Side-chain edits in a minibinder for a plant pentatricopeptide repeat protein

The target was a sequence from a pentatricopeptide repeat-containing protein of Mesangiospermae: MLSKGQGNTMRTYELLVCALEKDNRAEEAHRIWQKKIAHDLHSVPWRFCHLMLATYYRNNRLDRLVKLFKELEACGRKLPSKDIIWKVEDAYEMLGLPEEKKALLDKYKDLYNKPSRNDRKKGSKFKKAEMNKTAG

The starting design was a 63-residue minibinder: SEELREEILEAVREALKDPNATPEEIWRVLYVELMTRGFASLSADDIIEVIEEVERMLKARAN

Structure prediction before any mutation:
Amino acid sequence: MLSKGQGNTMRTYELLVCALEKDNRAEEAHRIWQKKIAHDLHSVPWRFCHLMLATYYRNNRLDRLVKLFKELEACGRKLPSKDIIWKVEDAYEMLGLPEEKKALLDKYKDLYNKPSRNDRKKGSKFKKAEMNKTAG
Amino acid sequence: SEELREEILEAVREALKDPNATPEEIWRVLYVELMTRGFASLSADDIIEVIEEVERMLKARAN
């Protein structure tokens, strides 16, 4: 399968990104990402995308974090994890971008909505009458 | 440097002489050579060029 060769190349770059960060060469990890990986985000394994977001966060490159996040959103591949959303939220806060932070939280509120973040229950998603109806 | 890059590539070419070497084995040879010989001395651009050349070598072998 010819796709195995591409998988090996991508895996090699992923390992090198990790090694470069550990060696305090995160700018070179970014260079590899920009030059070889970012051109076709649709084909990049989600694990590698997650790694780069985390790498940018750990190295205080919050500008690159939010840029990559926006690019991944445009691809429409997968719903971001809570961990990613928290990093992006923190990045918008640190960058002084309150409107972007608000839009983020509005867009992903269902991901954050486990403790009932309802803002006074306007348009509640559950139908209380239907849940309480036992007309059987 | 160019000399270091060529030394790494020669190690890969030697591994490619085994017709039974899988692409996975070839990539492992490359990664080991990069980490033991080149990582401290090669820039990201140099590393990318080495990787691209190995891609070409493997594609040429696969037709």

The site lay mainly on helices near the N-terminus of the target. It ran from polar N8, T9 and T12, across Y13 and the nonpolar L15, L16, A19, L20 and I32, to charged D23, R25, E28, R31, K35 and K36. The binder met it with helix 2, helix 3 and the loop between them. All structures and outcomes here reflect a model's prediction of the interface, not a laboratory measurement. Edits refer to the binder, and each mutant was compared with its parent, the best design up to that point.

Incorporating F39Y was predicted to reduce affinity sharply. In the binder's loop, F39 had packed against target A19, L20 and D23, with a backbone hydrogen bond to R25. Tyrosine kept these, added packing on R25 and hydrogen-bonded to the backbone of A19 and L20, while binder I47 lost target L16. The added contacts did not explain the decline, although burying a hydroxyl in a largely nonpolar patch may have been costly.

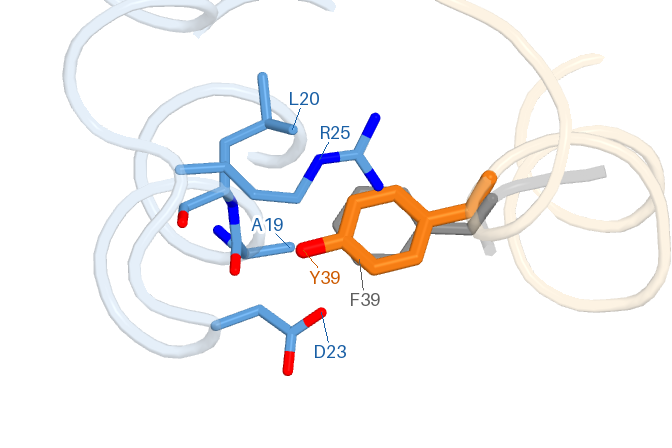
F39Y beside target A19, L20, D23 and R25, with the old side chain in gray, the new one in orange and target residues in blue. Dashes in these pictures mark polar contacts in a single prediction; only those that persist from model to model count as bonds in the text.

The E55T mutant was computed to bind much less strongly than the parent. E55, on helix 3, had both packed against target T9 and formed a hydrogen bond with it, whereas threonine only grazed that residue. Although threonine can also form hydrogen bonds, it was probably too short to make one here.

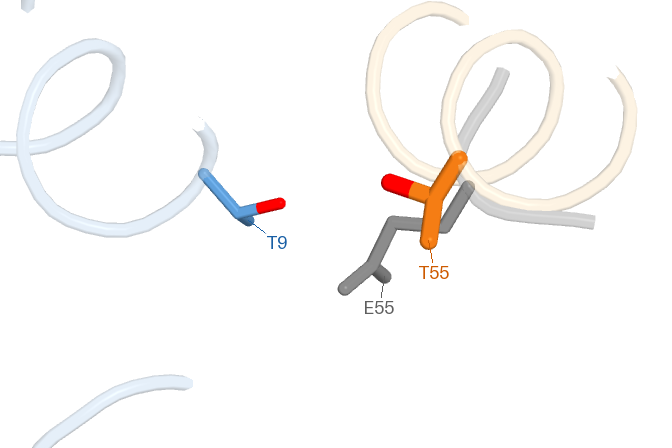
E55T beside target T9.

When the binder carried W27F, its predicted affinity rose. The helix 2 tryptophan had lain against target N8, T9 and T12, and phenylalanine retained N8 and T9 but gave up T12. A lost contact did not account for the gain, but the smaller ring may have fitted more easily against these short polar side chains. This mutant became the parent.

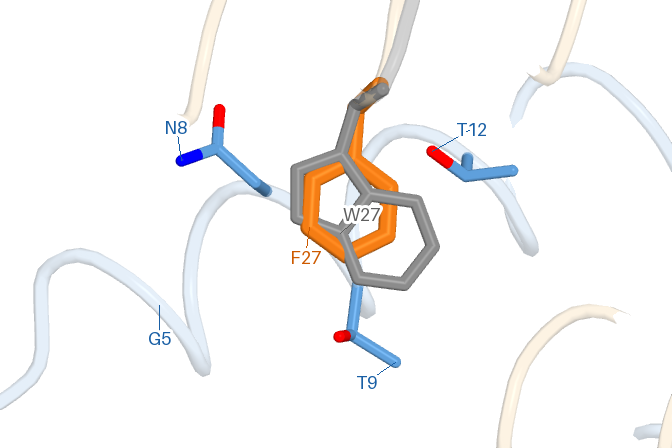
W27F with target G5, N8, T9 and T12.

With L34F+F39L in place, modelled binding was weaker than for the parent. On helix 2, F34 packed against target L16, which L34 had scarcely reached. In the loop, L39 held target L16, L20 and the backbone bond to R25 but lost A19 and D23, and binder I47 moved from target L16 to L20 and I32. Leucine's poorer coverage of the patch was a plausible cause, though the edits were not separated.

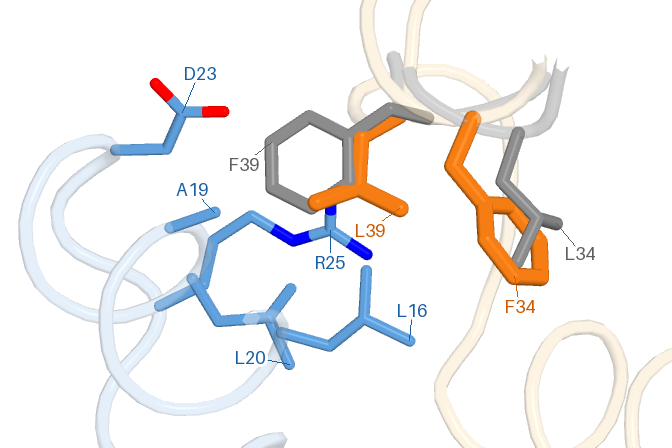
L34F+F39L with target L16, A19, L20, D23 and R25.

Under P23D+L42D, predicted affinity moved steeply downward. Position 23 on helix 2 remained at the fringe of target N8, and loop position 42 kept its backbone hydrogen bond to target R25, so the contacts offered no explanation. Replacing a proline and a nonpolar leucine with charged residues may have disturbed the binder's own structure.

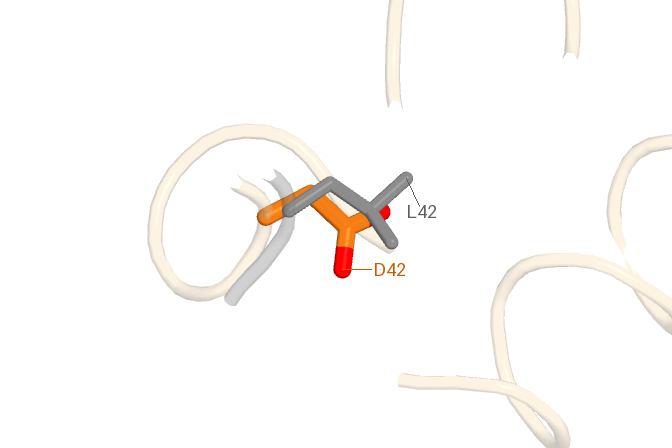
L42D, with no target residue near enough to be drawn.

Introducing L34G+D45N was predicted to cause a large loss of affinity. G34 made no steady contact with the target. On helix 3, D45 had formed salt bridges with target R31 and K35, whereas neutral N45 hydrogen-bonded to R25 instead. The binder shifted, its A44 gaining target L20 while its F27, Y31 and M35 lost N8, L16 and A19, respectively. Either the missing charge or a helix-destabilizing glycine could have been responsible.

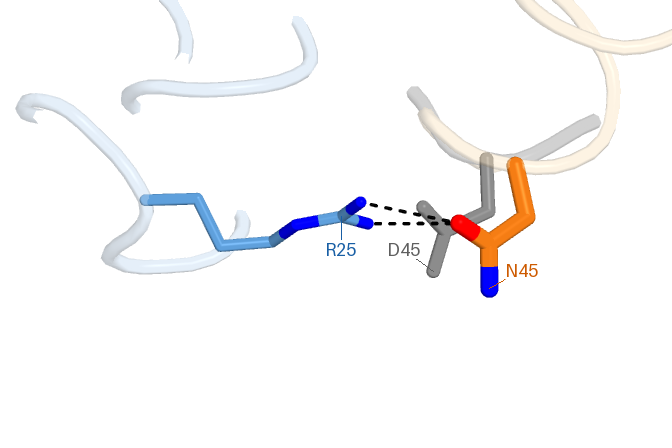
D45N near target R25, with the old binder overlaid on the new pose.

The A44T+E52K mutant was predicted to bind about as strongly as the parent. It did so in a different pose. On helix 3, A44 had packed against target E28, R31 and I32, with a backbone hydrogen bond to E28, whereas T44 lay on A19 and L20 and hydrogen-bonded to D23. E52 had formed a salt bridge with target K36, but the positively charged K52 found no steady partner. Because the binder had moved, the result said little about either edit in the original pose, and the parent was retained.

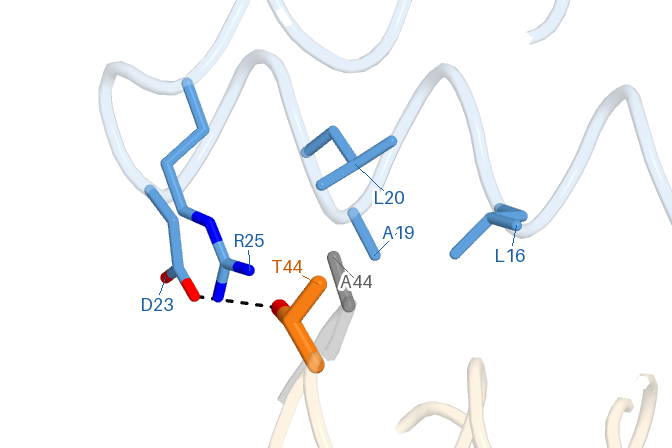
A44T with target L16, A19, L20, D23 and R25, the old binder overlaid on the new pose.

When the binder carried E24I+E52D, its computed affinity fell. Position 24 on helix 2 only brushed target N8 before and after. D52 preserved the salt bridge to target K36 but lost the packing that the longer glutamate had provided. This suggested that side-chain length mattered as well as charge in this pose, although an effect of the isoleucine could not be excluded.

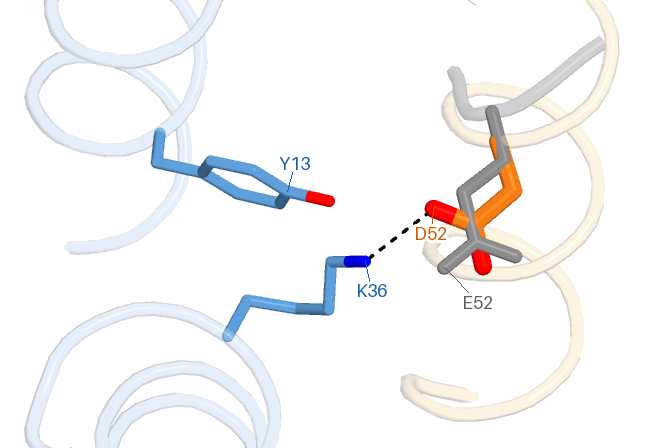
E52D with target Y13 and K36.

With F39P in place, predicted binding was far weaker than for the parent. The loop residue lost its packing on target L16, A19, L20 and D23, along with its backbone bond to R25. Binder A44 and I47 also lost target I32 and L16, respectively, although F27 regained T12. Proline has no aromatic face or backbone NH and restricts the chain, so it probably both vacated the patch and distorted the loop.

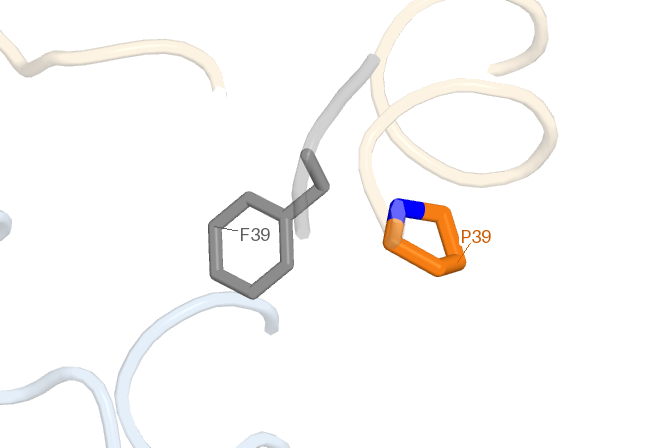
F39P, with the old binder overlaid on the new pose and no target residue near enough to be drawn.

Under A40S, modelled affinity hardly moved, and the edit was not kept. Both alanine and serine at this loop position made only glancing contact with target R25. The added hydroxyl gained no bond to the target, consistent with a position at the edge of the interface.

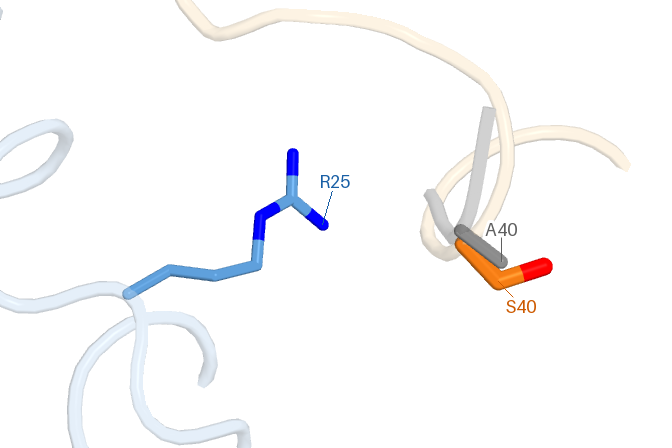
A40S beside target R25.

Incorporating Y31L was predicted to lower affinity greatly. Y31 had extended from helix 2 onto target L15 and L16, but leucine made only marginal contact with L15, and binder I47 also lost L16. Nonpolar character alone thus appeared insufficient, and the reach and broad face of the ring were probably needed to cover the target's leucines.

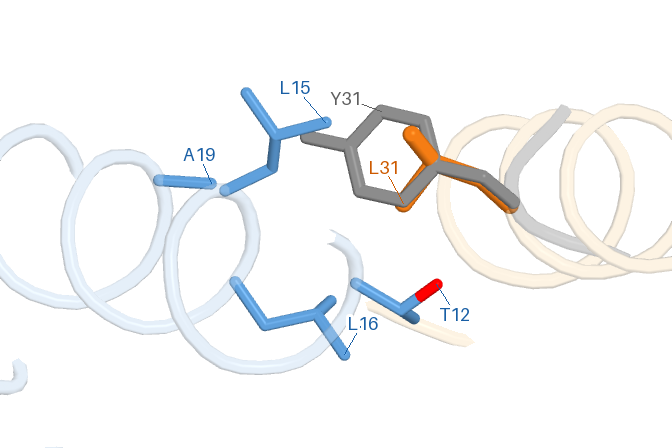
Y31L with target T12, L15, L16 and A19.

The E24N mutant was computed to bind about as well as the parent, which was retained. Asparagine, like glutamate, stayed at the margin of target N8. The negative charge at this helix 2 position therefore seemed to contribute little.

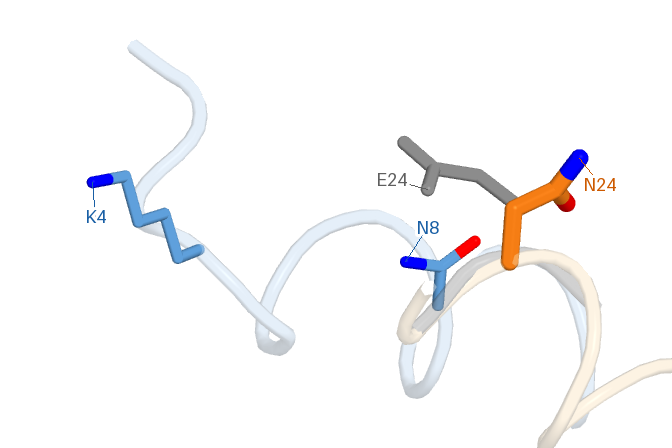
E24N with target K4 and N8.

When the binder carried E55R, its predicted affinity declined. Arginine still packed against target T9 but lost the hydrogen bond. Elsewhere, binder E52 gained a hydrogen bond to target Y13 and M35 lost A19. The decline was milder than for E55T against its own parent, suggesting that a long side chain preserved useful packing while glutamate supplied the preferred hydrogen bond.

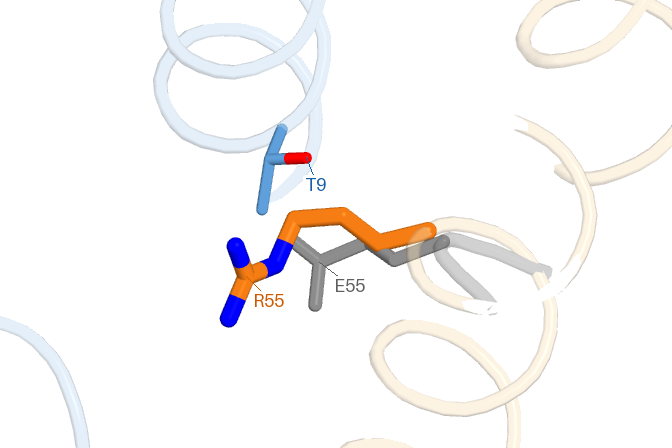
E55R beside target T9.

With F39M in place, modelled binding was much weaker than for the parent. Methionine kept target A19, L20 and the backbone bond to R25 but lost L16 and D23. Binder M35 took over contact with target L16 from Y31. Together with the tyrosine, leucine and proline mutants, this suggested that the patch suited a flat, wholly nonpolar ring better than a flexible chain or a ring bearing a hydroxyl.

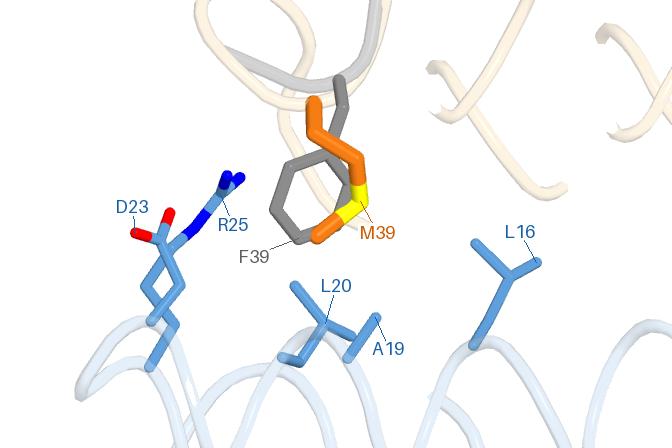
F39M with target L16, A19, L20, D23 and R25.

Under L42F+D45Y, computed affinity dropped a long way. F42 maintained the loop's backbone bond to target R25. Y45 lost the salt bridges to target R31 and K35, only grazing the latter, and binder E52 no longer packed on K36. As with the D45N-containing mutant, the result pointed to a need for an acid opposite these basic residues, but neither mutant isolated position 45.

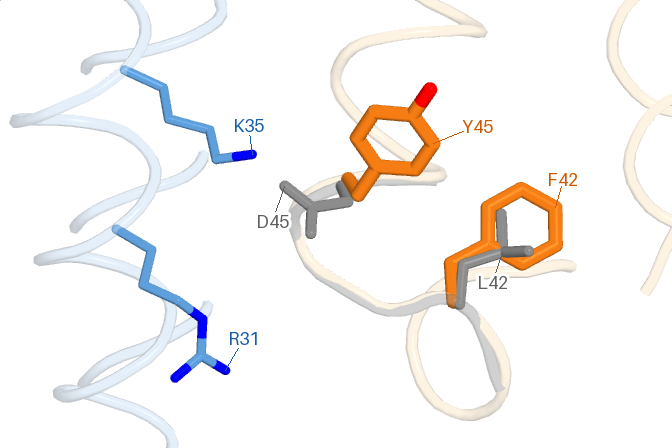
L42F+D45Y with target R31 and K35.

Introducing F27H was predicted to leave affinity essentially unaltered. Histidine packed on target N8 and T9 as phenylalanine had, and added hydrogen bonds to the side chain and backbone of T9. These bonds may only have repaid the cost of removing water from a polar ring. The result was consistent with a preference for a compact ring here, and F27 was kept.

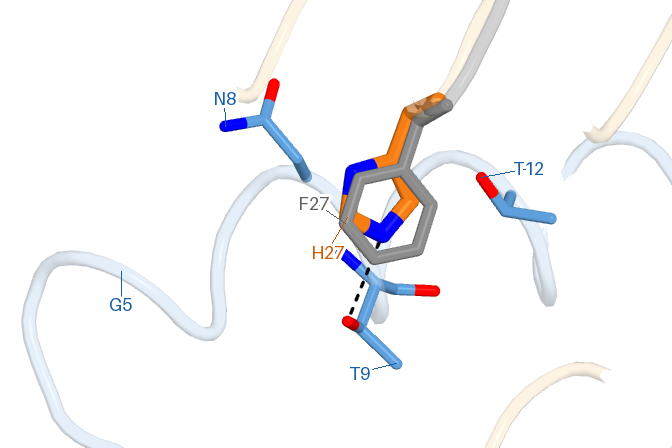
F27H with target G5, N8, T9 and T12.

The E52Y mutant was predicted to bind less strongly than the parent. Tyrosine hardly reached target K36, giving up both the salt bridge and the packing of glutamate, and binder I47 lost target L16. This single edit supported the inference that, in the parent's pose, K36 was best met by a long acidic side chain.

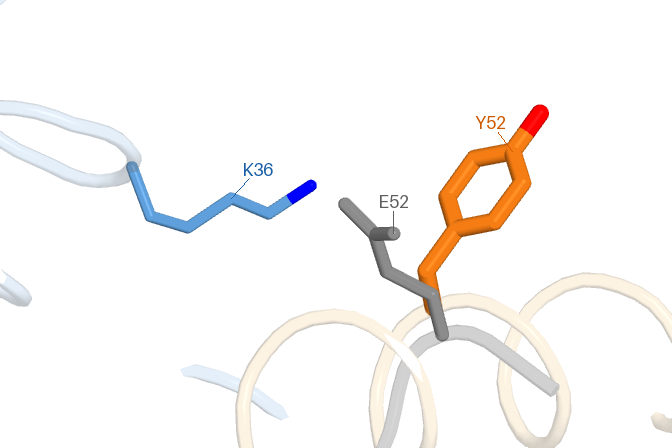
E52Y beside target K36.

When the binder carried L34I+I51V, its predicted affinity increased. I34 packed against target L16, which leucine had only skimmed. On helix 3, the smaller V51 kept target Y13 but released T12, which binder F27 regained. Binder F39 and I47 lost target L16, and I47 settled against L20 and I32. The nonpolar core may have fitted better after this redistribution, but neither edit could be credited alone, and the same I47 change had accompanied the weaker prediction for L34F+F39L. Both edits were carried forward.

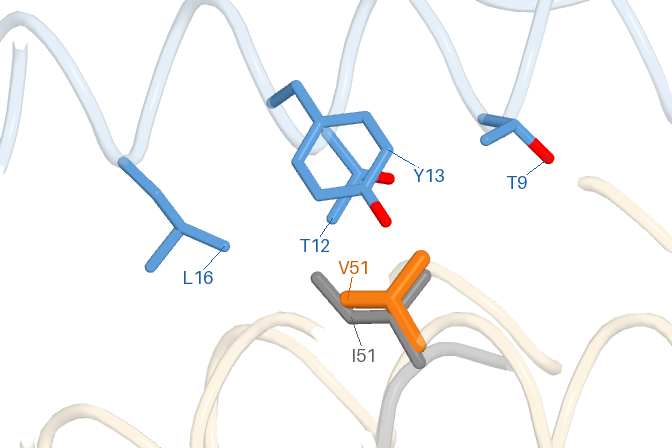
I51V with target T9, T12, Y13 and L16.

The best design overall was W27F+L34I+I51V, which had a confidently modelled interface and was predicted to bind more strongly than the starting design: SEELREEILEAVREALKDPNATPEEIFRVLYVEIMTRGFASLSADDIIEVVEEVERMLKARAN

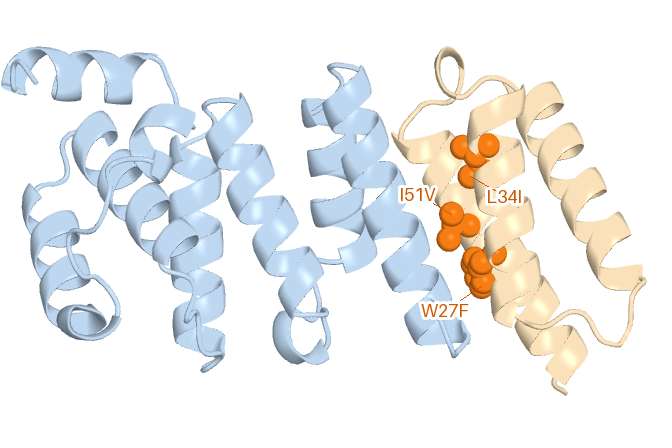
The final complex, with the target in pale blue, the binder in pale orange and side chains that differ from the start as orange spheres.

For this target, the predictions favored a closely fitted nonpolar center. Its clearest requirements were binder F39 over target A19, L20 and D23, and the ring of binder Y31 over target L15 and L16. A compact ring at binder position 27, either phenylalanine or histidine, suited target N8 and T9. I34 and V51 were favored as a pair, facing target L16 and Y13. Binder M35, A44, I47 and I48 completed the packing, though their individual contributions were not tested, and the backbone at 39, 42 and 44 hydrogen-bonded to target R25 and E28.

Around that center, the predictions favored acids on helix 3: E55 for target T9, E52 for K36 and, less certainly, D45 for R31 and K35. Binder positions 24 and 40 tolerated small polar replacements without gain. The predictions weighed against replacing F39, exchanging Y31 for leucine, and shortening or neutralizing those acids in this pose. Glycine at 34 and substitutions at 23 or 42 also warranted caution, though they were tested only in pairs. Extra hydrogen bonds did not by themselves improve predicted binding, and the favored edits all exchanged one hydrophobic side chain for another of equal or smaller size.